# Mutations at a nanobody interface with an ATP-dependent DNA ligase

The target is an ATP-dependent DNA ligase from Actinoplanes nipponensis, possibly a single domain of it: MPMDAAPGPAFVLHDHRKPRPHFDLRLEQDGVLRSWALPRGLPTDPARNRLAIAVPDHALDHLTYTDADKFIADIGWWQEEDSNERRLLFTLHGRVAARRYALIHTDGTSWLAHLTKDQPAA

The starting binder is a nanobody, numbered sequentially from its first residue: DVQLQESGGGLVQAGGSLRLSCAASGSISSFAAMGWWRQAPGKEREFVARIFKVGVTQLADSVKGRFTISIDSAENTLALQMNRLKPEDTAVYYCFAIGKGQYWGQGTQVTVSS

The predicted pose of the binder on its target:
């Protein structure tokens, strides 16, 4: 049953070179890794959103998977802050920093990744 | 089929220390993360600590500064070093691992007497 008050589920950001250089953001949810491909990675500027493309779920052991073309750019845990049918607001707690983002569904498999102006205290 | 086995539980006086171990049926390097949860009588199971394969760790606020989670590569075990134990730490401690799914051990009893 629920494990309330626990740190959130795991996430990984993969740096992936094939078929073209991109990143994959994977969020553990409901026993799988919900995943988006990010052609330009996560946004670094609240004024500039970036494309995220929803891709099929992955098994949990993919959290630390690496090979010659896939590396771990960041890993840690994430926390859902708010959600509705078109938007997920969340914080990634990575190796060195926590960063708060939104994923906003636009059409089909296309989403926008947005770095929020307000960020959690370090 | 993954199997996890805890050991090292027991009775200890408040202020004392205990070291829990968790052995896995295969190499622990194949898991993305391993950790510990605990359940006191009449309470819900609560998170204690987690370590990711790459070394990132998380501890519950109630145990920070007192507990340390680590992987012992030579022994192929996950460990939880518990120092400055309090009666409130009394619980069954469960090892867990994240691989293709989530896996849990049978639990080991820790009892801290005043």
């Amino acid at each position: 049953m629920p494990m309330d008050a626990a740190p959130g589920p795991a996430f990984v950001l993969h740096d992936h070179r094939k078929p073209r250089p991109h990143f994959d953001l994977r969020l553990e949810q409901d026993g799988v890794l919900r995943s988006w491909a990010l052609p330009r990675g996560l946004p670094t500027d609240p004024a500039r959103n970036r494309l995220a493309i929803a891709v099929p779920d992955h098994a949990l052991d993919h959290l630390t998977y690496t090979d010659a073309d896939k590396f771990i750019a960041d890993i840690g845990w994430w926390q859902e802050e708010d959600s509705n049918e078109r938007r997920l607001l969340f914080t990634l707690h990575g190796r060195v920093a926590a960063r708060r983002y939104a994923l906003i569904h636009t059409d089909g498999t296309s989403w926008l990744a947005h770095l929020t102006k307000d960020q959690p205290a370090a | 089929d993954v199997q996890l086995q805890e050991s090292g539980g027991g009775l200890v006086q408040a202020g004392g220390s205990l070291r829990l171990s968790c052995a896995a049926s295969g190499s622990i390097s194949s898991f993305a993360a391993m950790g510990w949860w605990r359940q006191a009588p009449g309470k819900e199971r609560e998170f204690v600590a987690r370590i990711f394969k790459v070394g990132v760790t998380q501890l519950a606020d109630s145990v920070k500064g007192r507990f340390t989670i680590s992987i012992d590569s030579a022994e192929n075990t996950l460990a939880l070093q518990m120092n400055r134990l309090k009666p409130e730490d009394t619980a069954v401690y469960y090892c867990f691992a994240i691989g293709k799914g989530q896996y849990w051990g049978q639990g080991t009893q820790v009892t801290v007497s005043s």

Every structure and every change in binding described here comes from a structure prediction model's own judgement of each variant's interface; none of it is measured.

1. Once the Lys53→Tyr candidate is considered, binding of the nanobody to the target is expected to decrease relative to the parent sequence, which here is the starting design. Position 53 lies in CDR2, where the parent's lysine rests against Thr64 of the target. With tyrosine in its place, the model no longer settles on a reliable arrangement of the two proteins, so no new contact can be read. A plausible reason is shape: a rigid aromatic ring replaces a long, flexible chain that could lie along a small threonine. The parent sequence keeps Lys53.

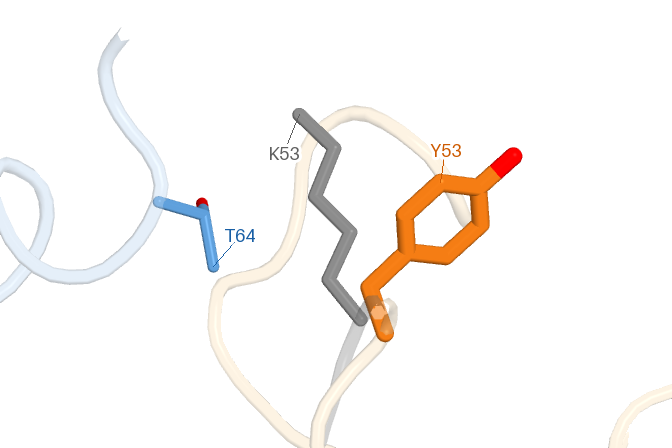
Close-up of Lys53→Tyr near target residue Thr64, with the old side chain in gray, the new one in orange and the target's residue in blue. Dashes in these pictures mark polar contacts in a single prediction; some don't hold up in repeat predictions, and the text doesn't count them.

2. Consider Gly99→Glu, which is predicted to worsen binding. Gly99 sits in CDR3, and its backbone shares a hydrogen bond with the backbone of the target's Asp61. The glutamate candidate has no trustworthy docked structure, so the fate of that bond is unknown. The likely problem is charge, since the mutation brings a negative side chain close to a negative aspartate, although the added bulk may matter as well. Glycine stays in the parent sequence.

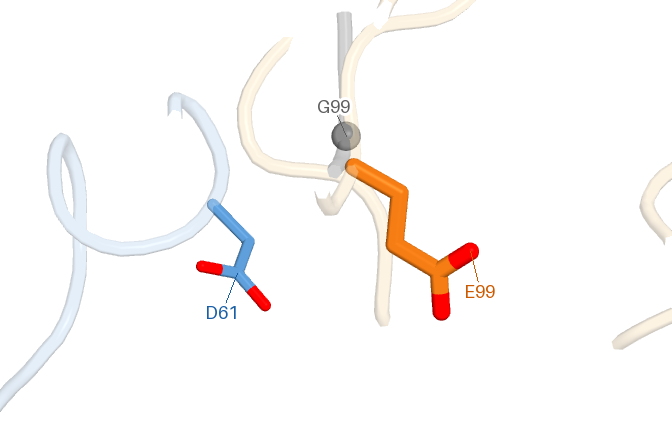
Close-up of Gly99→Glu, with target residue Asp61 drawn.

3. Per the model, binding after Ile98→Leu, relative to the parent sequence, moves neither up nor down. Residue 98 is in CDR3, where isoleucine packs against the target's Leu60. Leucine does the same, and the nanobody's Ala32, in CDR1, now also reaches the target's Thr64. Isoleucine and leucine are equally greasy and have the same number of atoms, which probably explains the near-tie. With nothing gained in the prediction, the parent sequence retains Ile98.

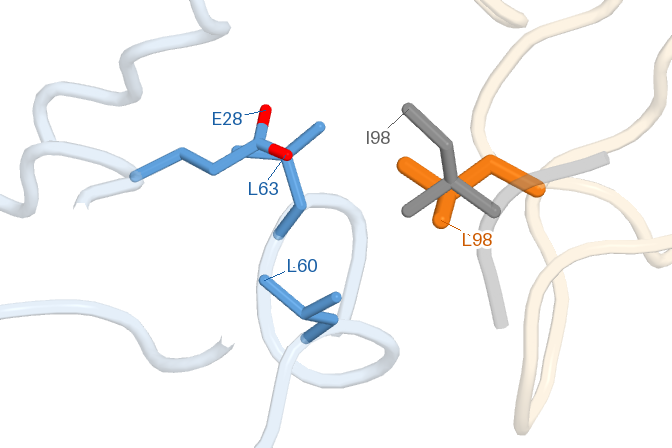
Close-up of Ile98→Leu, with target residues Glu28, Leu60 and Leu63 drawn.

4. Once the Ile98→Met candidate is considered, binding is expected to increase relative to the parent sequence. Methionine keeps the CDR3 contact with the target's Leu60. Elsewhere, Ala32 touches the target's Thr64, and Gln58 in CDR2 packs against the target's Gly76. The Ala32 contact also appeared with leucine, which brought no predicted gain, so it cannot be the explanation by itself. Methionine's long, unbranched and flexible side chain may simply fit this greasy spot better, but the contacts do not prove it. The mutation is carried forward, and the parent sequence now has Met98.

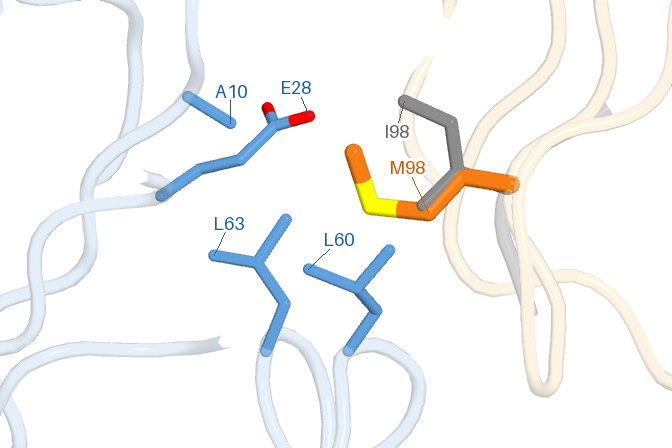
Close-up of Ile98→Met, with target residues Ala10, Glu28, Leu60 and Leu63 drawn.

5. Consider Gly99→Lys, which is predicted to worsen binding. This is the CDR3 position whose backbone bonds to the backbone of the target's Asp61, and that hydrogen bond survives the mutation. What disappears is a contact some distance away, between the nanobody's Gln58 and the target's Gly76. One might expect a lysine near an aspartate to help, yet the model shows no new contact from its side chain. The inference is that added size at this glycine costs more than the favorable charge returns. Gly99 remains in the parent sequence.

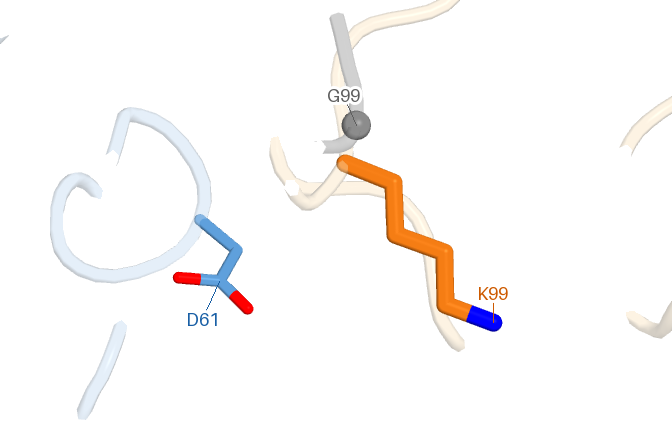
Close-up of Gly99→Lys in the Met98 background, with target residue Asp61 drawn.

6. Per the model, binding after Phe52→Lys, relative to the parent sequence, moves sharply downward. Phe52, in CDR2, is packed among the target's Ala10, Leu63, Ile75 and Gly76, a largely nonpolar set of neighbors. The lysine candidate yields no dependable pose, so its contacts cannot be described. The probable cause is polarity: a charged side chain is poorly suited to a pocket lined with greasy residues. The parent sequence keeps phenylalanine.

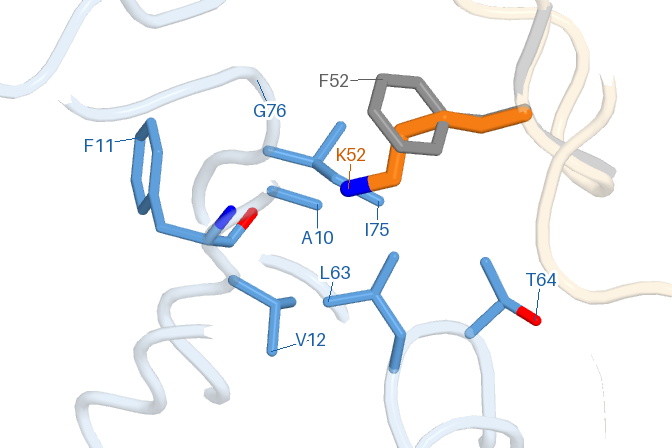
Close-up of Phe52→Lys, the variant laid onto the earlier design's pose, with target residues Ala10, Phe11, Val12, Leu63, Thr64, Ile75 and Gly76 drawn.

7. Once the Val54→Thr candidate is considered, binding is expected to decrease relative to the parent sequence. Val54 is a CDR2 residue that packs against the target's Ile72. Threonine has only faint contact with Ile72 and Thr64, and the neighboring Val56 of the nanobody lets go of the target's Ile75 and Arg95. Valine and threonine are nearly the same size, so the likely difference is polarity, with a hydroxyl group taking the place of a methyl group beside a greasy isoleucine. Val54 stays.

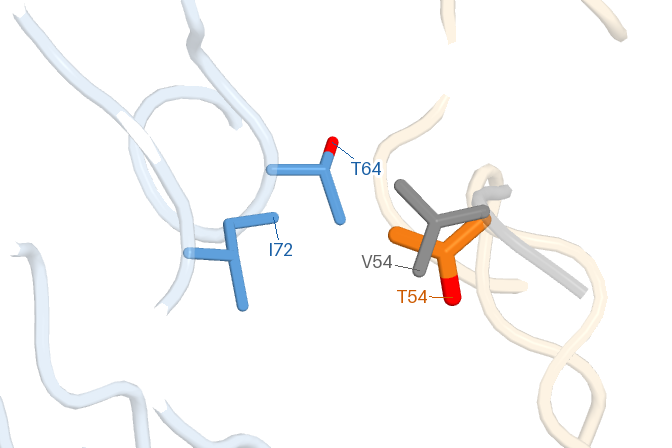
Close-up of Val54→Thr, with target residues Thr64 and Ile72 drawn.

8. Consider Gly99→Ile, which is predicted to worsen binding by a large margin. The parent's glycine offers the target's Asp61 a backbone hydrogen bond partner and has no side chain to accommodate. For the isoleucine candidate, the model cannot place the partners with confidence, so whether the bond persists is unclear. Isoleucine is uncharged, which means charge cannot be the complaint here. Bulk close to the backbone is the more likely one, and it would also fit the poor predictions for glutamate and lysine. The parent sequence is unchanged.

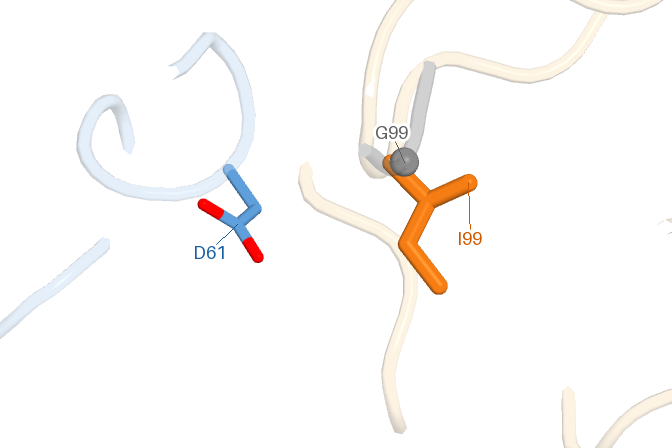
Close-up of Gly99→Ile, the variant laid onto the earlier design's pose, with target residue Asp61 drawn.

9. Per the model, binding after Lys53→His, relative to the parent sequence, moves far downward. The CDR2 lysine at this position lies against the target's Thr64, and no firm structure emerges once histidine replaces it. Like tyrosine at the same site, histidine exchanges a long, flexible chain for a ring, and both are predicted to bind less well. Loss of a dependable positive charge could contribute too, though no charged partner for Lys53 is seen. Lys53 is retained.

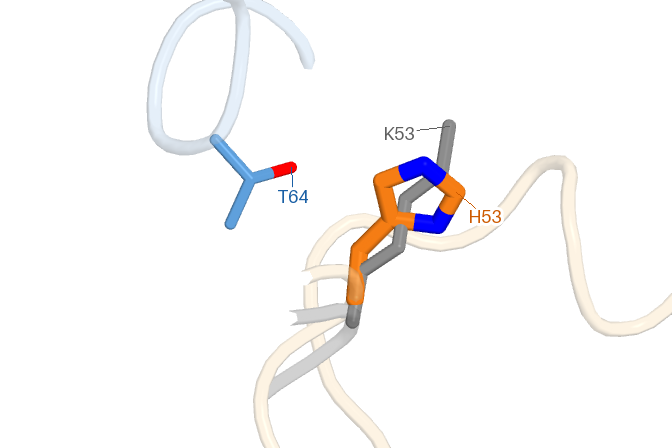
Close-up of Lys53→His, with target residue Thr64 drawn.

10. Once the Arg50→Ile candidate is considered, binding is expected to decrease greatly relative to the parent sequence. Arg50 is in CDR2, and its side chain forms a hydrogen bond with the backbone of the target's Gly8. The isoleucine candidate has no reliable pose, but the chemistry is clear on one point: an isoleucine side chain cannot form hydrogen bonds. Loss of that polar link is the natural inference. The parent sequence holds on to Arg50.

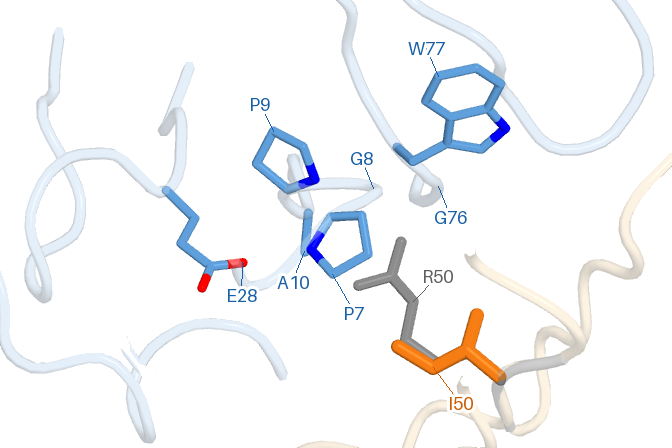
Close-up of Arg50→Ile, the variant laid onto the earlier design's pose, with target residues Pro7, Gly8, Pro9, Ala10, Glu28, Gly76 and Trp77 drawn.

11. Consider Phe52→His, which is predicted to worsen binding severely. The parent's phenylalanine fills a space between the target's Ala10, Leu63, Ile75 and Gly76. Histidine is also aromatic, yet the model finds no convincing arrangement for this candidate. Since a ring is still present, aromaticity alone is evidently not enough. Histidine's ring is smaller and more polar, which probably makes it a weak substitute among nonpolar neighbors. Phe52 remains in the parent sequence.

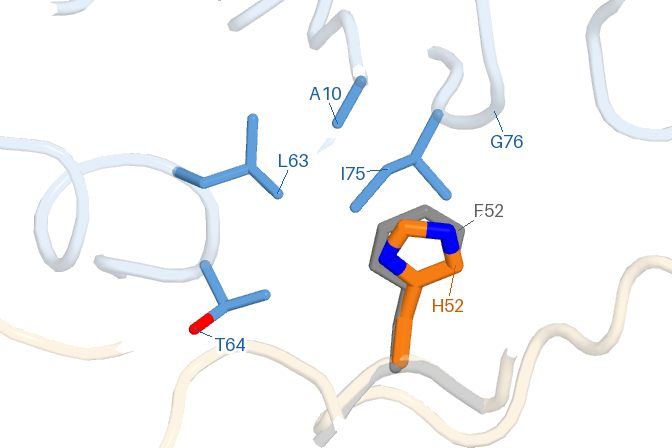
Close-up of Phe52→His, the variant laid onto the earlier design's pose, with target residues Ala10, Leu63, Thr64, Ile75 and Gly76 drawn.

12. Per the model, binding after Ala32→Leu, relative to the parent sequence, moves steeply downward. Ala32, in CDR1, packs closely on the target's Leu63 and Thr64. Leucine is just as nonpolar, so greasiness is not lost, but the predicted complex is too uncertain to read. Size is the likely obstacle, because a small side chain already in contact with the target leaves little room for a larger one. Alanine stays.

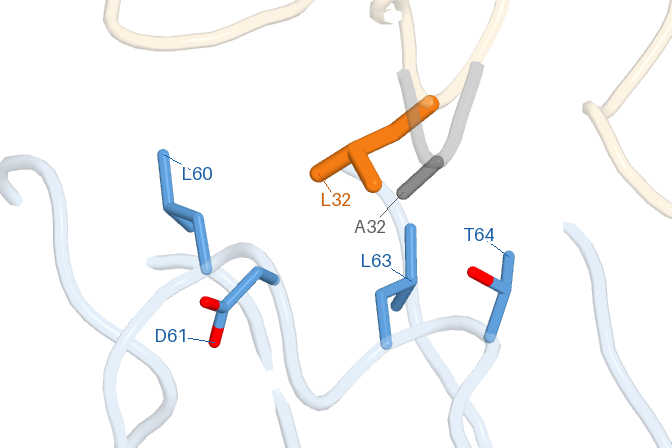
Close-up of Ala32→Leu, with target residues Leu60, Asp61, Leu63 and Thr64 drawn.

13. Once the Phe52→Leu candidate is considered, binding is expected to decrease strongly relative to the parent sequence. Leucine is the gentlest of the three replacements described at this CDR2 position, being nonpolar like phenylalanine. Even so, the model gives no confident placement against the target's Ala10, Leu63, Ile75 and Gly76. Leucine is smaller and lacks a flat ring, so it probably fills the space less completely. Phe52 is kept.

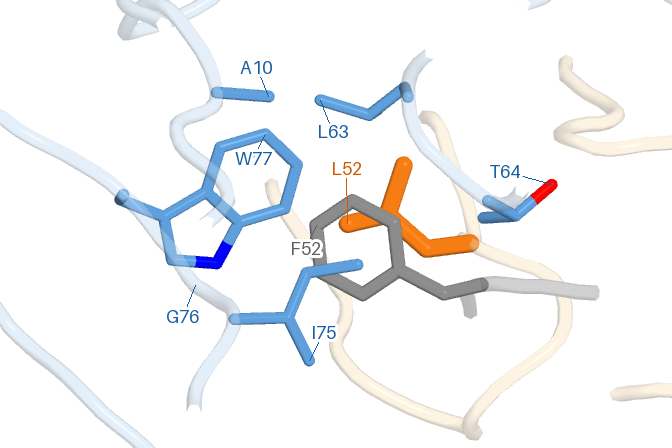
Close-up of Phe52→Leu, with target residues Ala10, Leu63, Thr64, Ile75, Gly76 and Trp77 drawn.

14. Consider Gly101→Lys, which is predicted to improve binding. Residue 101 is in CDR3 at the margin of the contact, and both the old glycine and the new lysine come only lightly near the target's Leu60. The changes are among its neighbors: Ala32 meets the target's Asp61, Val54 packs on Ile75 and Met98 on Leu63, while the hydrogen bond between Gln102 and the target's Glu28 is lost. The lysine itself therefore does not explain the result; slightly better packing around it might. The mutation is adopted, and the parent sequence now carries Met98 and Lys101.

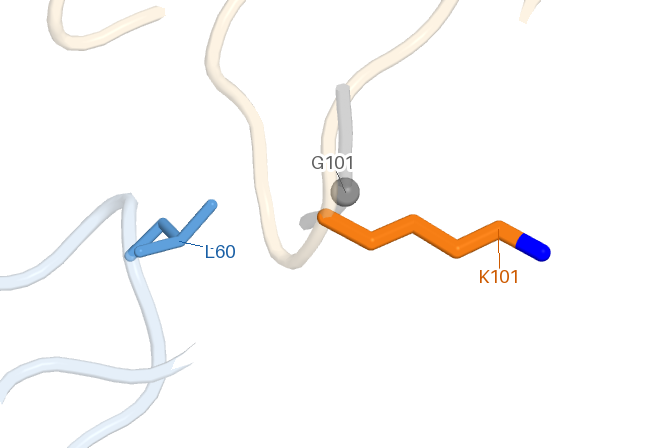
Close-up of Gly101→Lys, with target residue Leu60 drawn.

15. Per the model, binding after Gly99→Lys, relative to the parent sequence, moves downward. This is the same mutation as before, now tested beside Lys101. The backbone hydrogen bond to the target's Asp61 is again intact, but Ala32 gives up its contact with the target's Leu63. The new side chain still finds no partner of its own, which fits the view that bulk at this glycine is unwelcome. Gly99 stays.

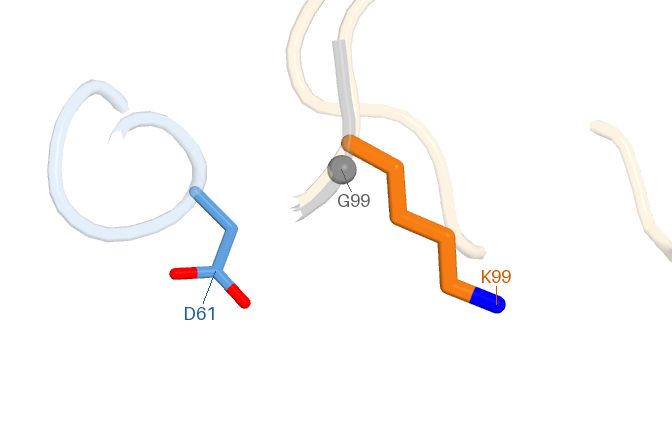
Close-up of Gly99→Lys in the background with Met98 and Lys101, with target residue Asp61 drawn.

16. Once the Gln58→Phe candidate is considered, binding is expected to increase relative to the parent sequence. Gln58 belongs to CDR2 and packs on the target's Trp77. Phenylalanine keeps that contact and adds one with Gly76, although Val54 loses its hold on the target's Ile75. An aromatic, nonpolar ring is a natural companion for a tryptophan, more so than a polar amide, and this is the likely reason. The parent sequence now has Phe58 alongside Met98 and Lys101.

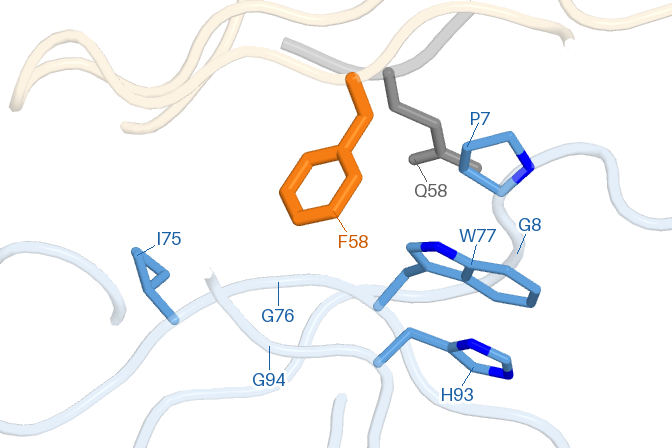
Close-up of Gln58→Phe, with target residues Pro7, Gly8, Ile75, Gly76, Trp77, His93 and Gly94 drawn.

17. Consider Gly99→Lys, which is predicted to worsen binding, here in the presence of Phe58. The backbone hydrogen bond to the target's Asp61 persists, and two contacts are even gained: Trp37 of the nanobody framework with the target's Pro7, and Phe58 with its Gly94. The contacts alone therefore do not account for the decline. A cost of placing a long side chain at this glycine remains a reasonable guess. The parent sequence is left as it was.

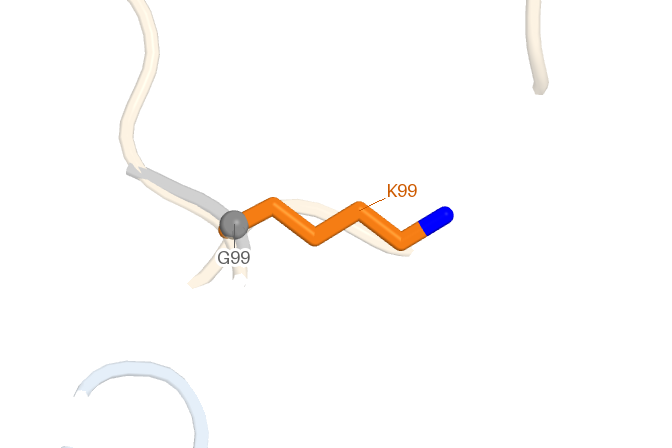
Close-up of Gly99→Lys in the background with Met98, Lys101 and Phe58, with no target residue close enough to be drawn.

The best design overall is thus the starting nanobody with Ile98→Met/Gly101→Lys/Gln58→Phe, and its predicted binding is far better than that of the start. The model is moderately confident of its interface. The sequence is: DVQLQESGGGLVQAGGSLRLSCAASGSISSFAAMGWWRQAPGKEREFVARIFKVGVTFLADSVKGRFTISIDSAENTLALQMNRLKPEDTAVYYCFAMGKKQYWGQGTQVTVSS

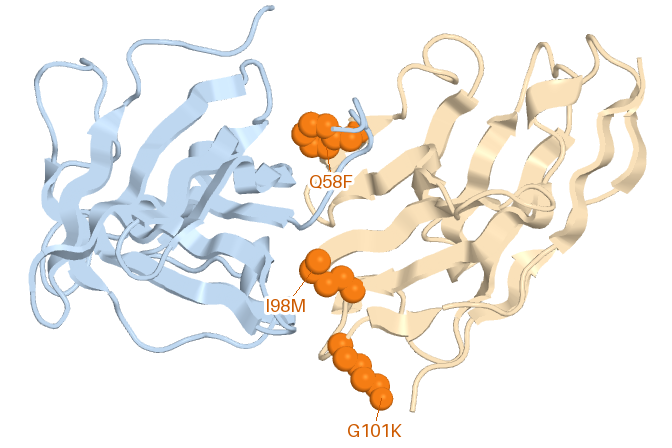
The whole final complex, with the target in pale blue, the binder in pale orange and the side chains that differ from the start shown as orange spheres.

What does this target want from a binder? The predictions favor a greasy, well-filled center framed by a few specific polar links. At position 52, a phenylalanine set among the target's Ala10, Leu63, Ile75 and Gly76 looks essential: a charged, a polar aromatic and a smaller nonpolar replacement are all predicted to be far worse. Position 58 favors an aromatic ring against Trp77. Position 98 wants a nonpolar side chain facing Leu60 and Leu63, with methionine preferred and isoleucine and leucine about equal. Position 54 favors valine over the more polar threonine.

Where space is tight, small residues are favored. Position 32 should stay alanine rather than grow to leucine, and position 99 should stay glycine, since glutamate, isoleucine and lysine are all predicted to weaken binding there, lysine in every background tried. For polar links, the model favors keeping Arg50, whose side chain bonds to the backbone of Gly8, and Lys53, which lies along Thr64 and is not well replaced by a ring. Lys100 forms a salt bridge with Asp61, and framework residue Phe47 packs on Ala6 and Pro7; neither was varied, so their importance is only inferred from the modelled contacts. Lysine at position 101 is favored too, but for reasons the contacts leave open.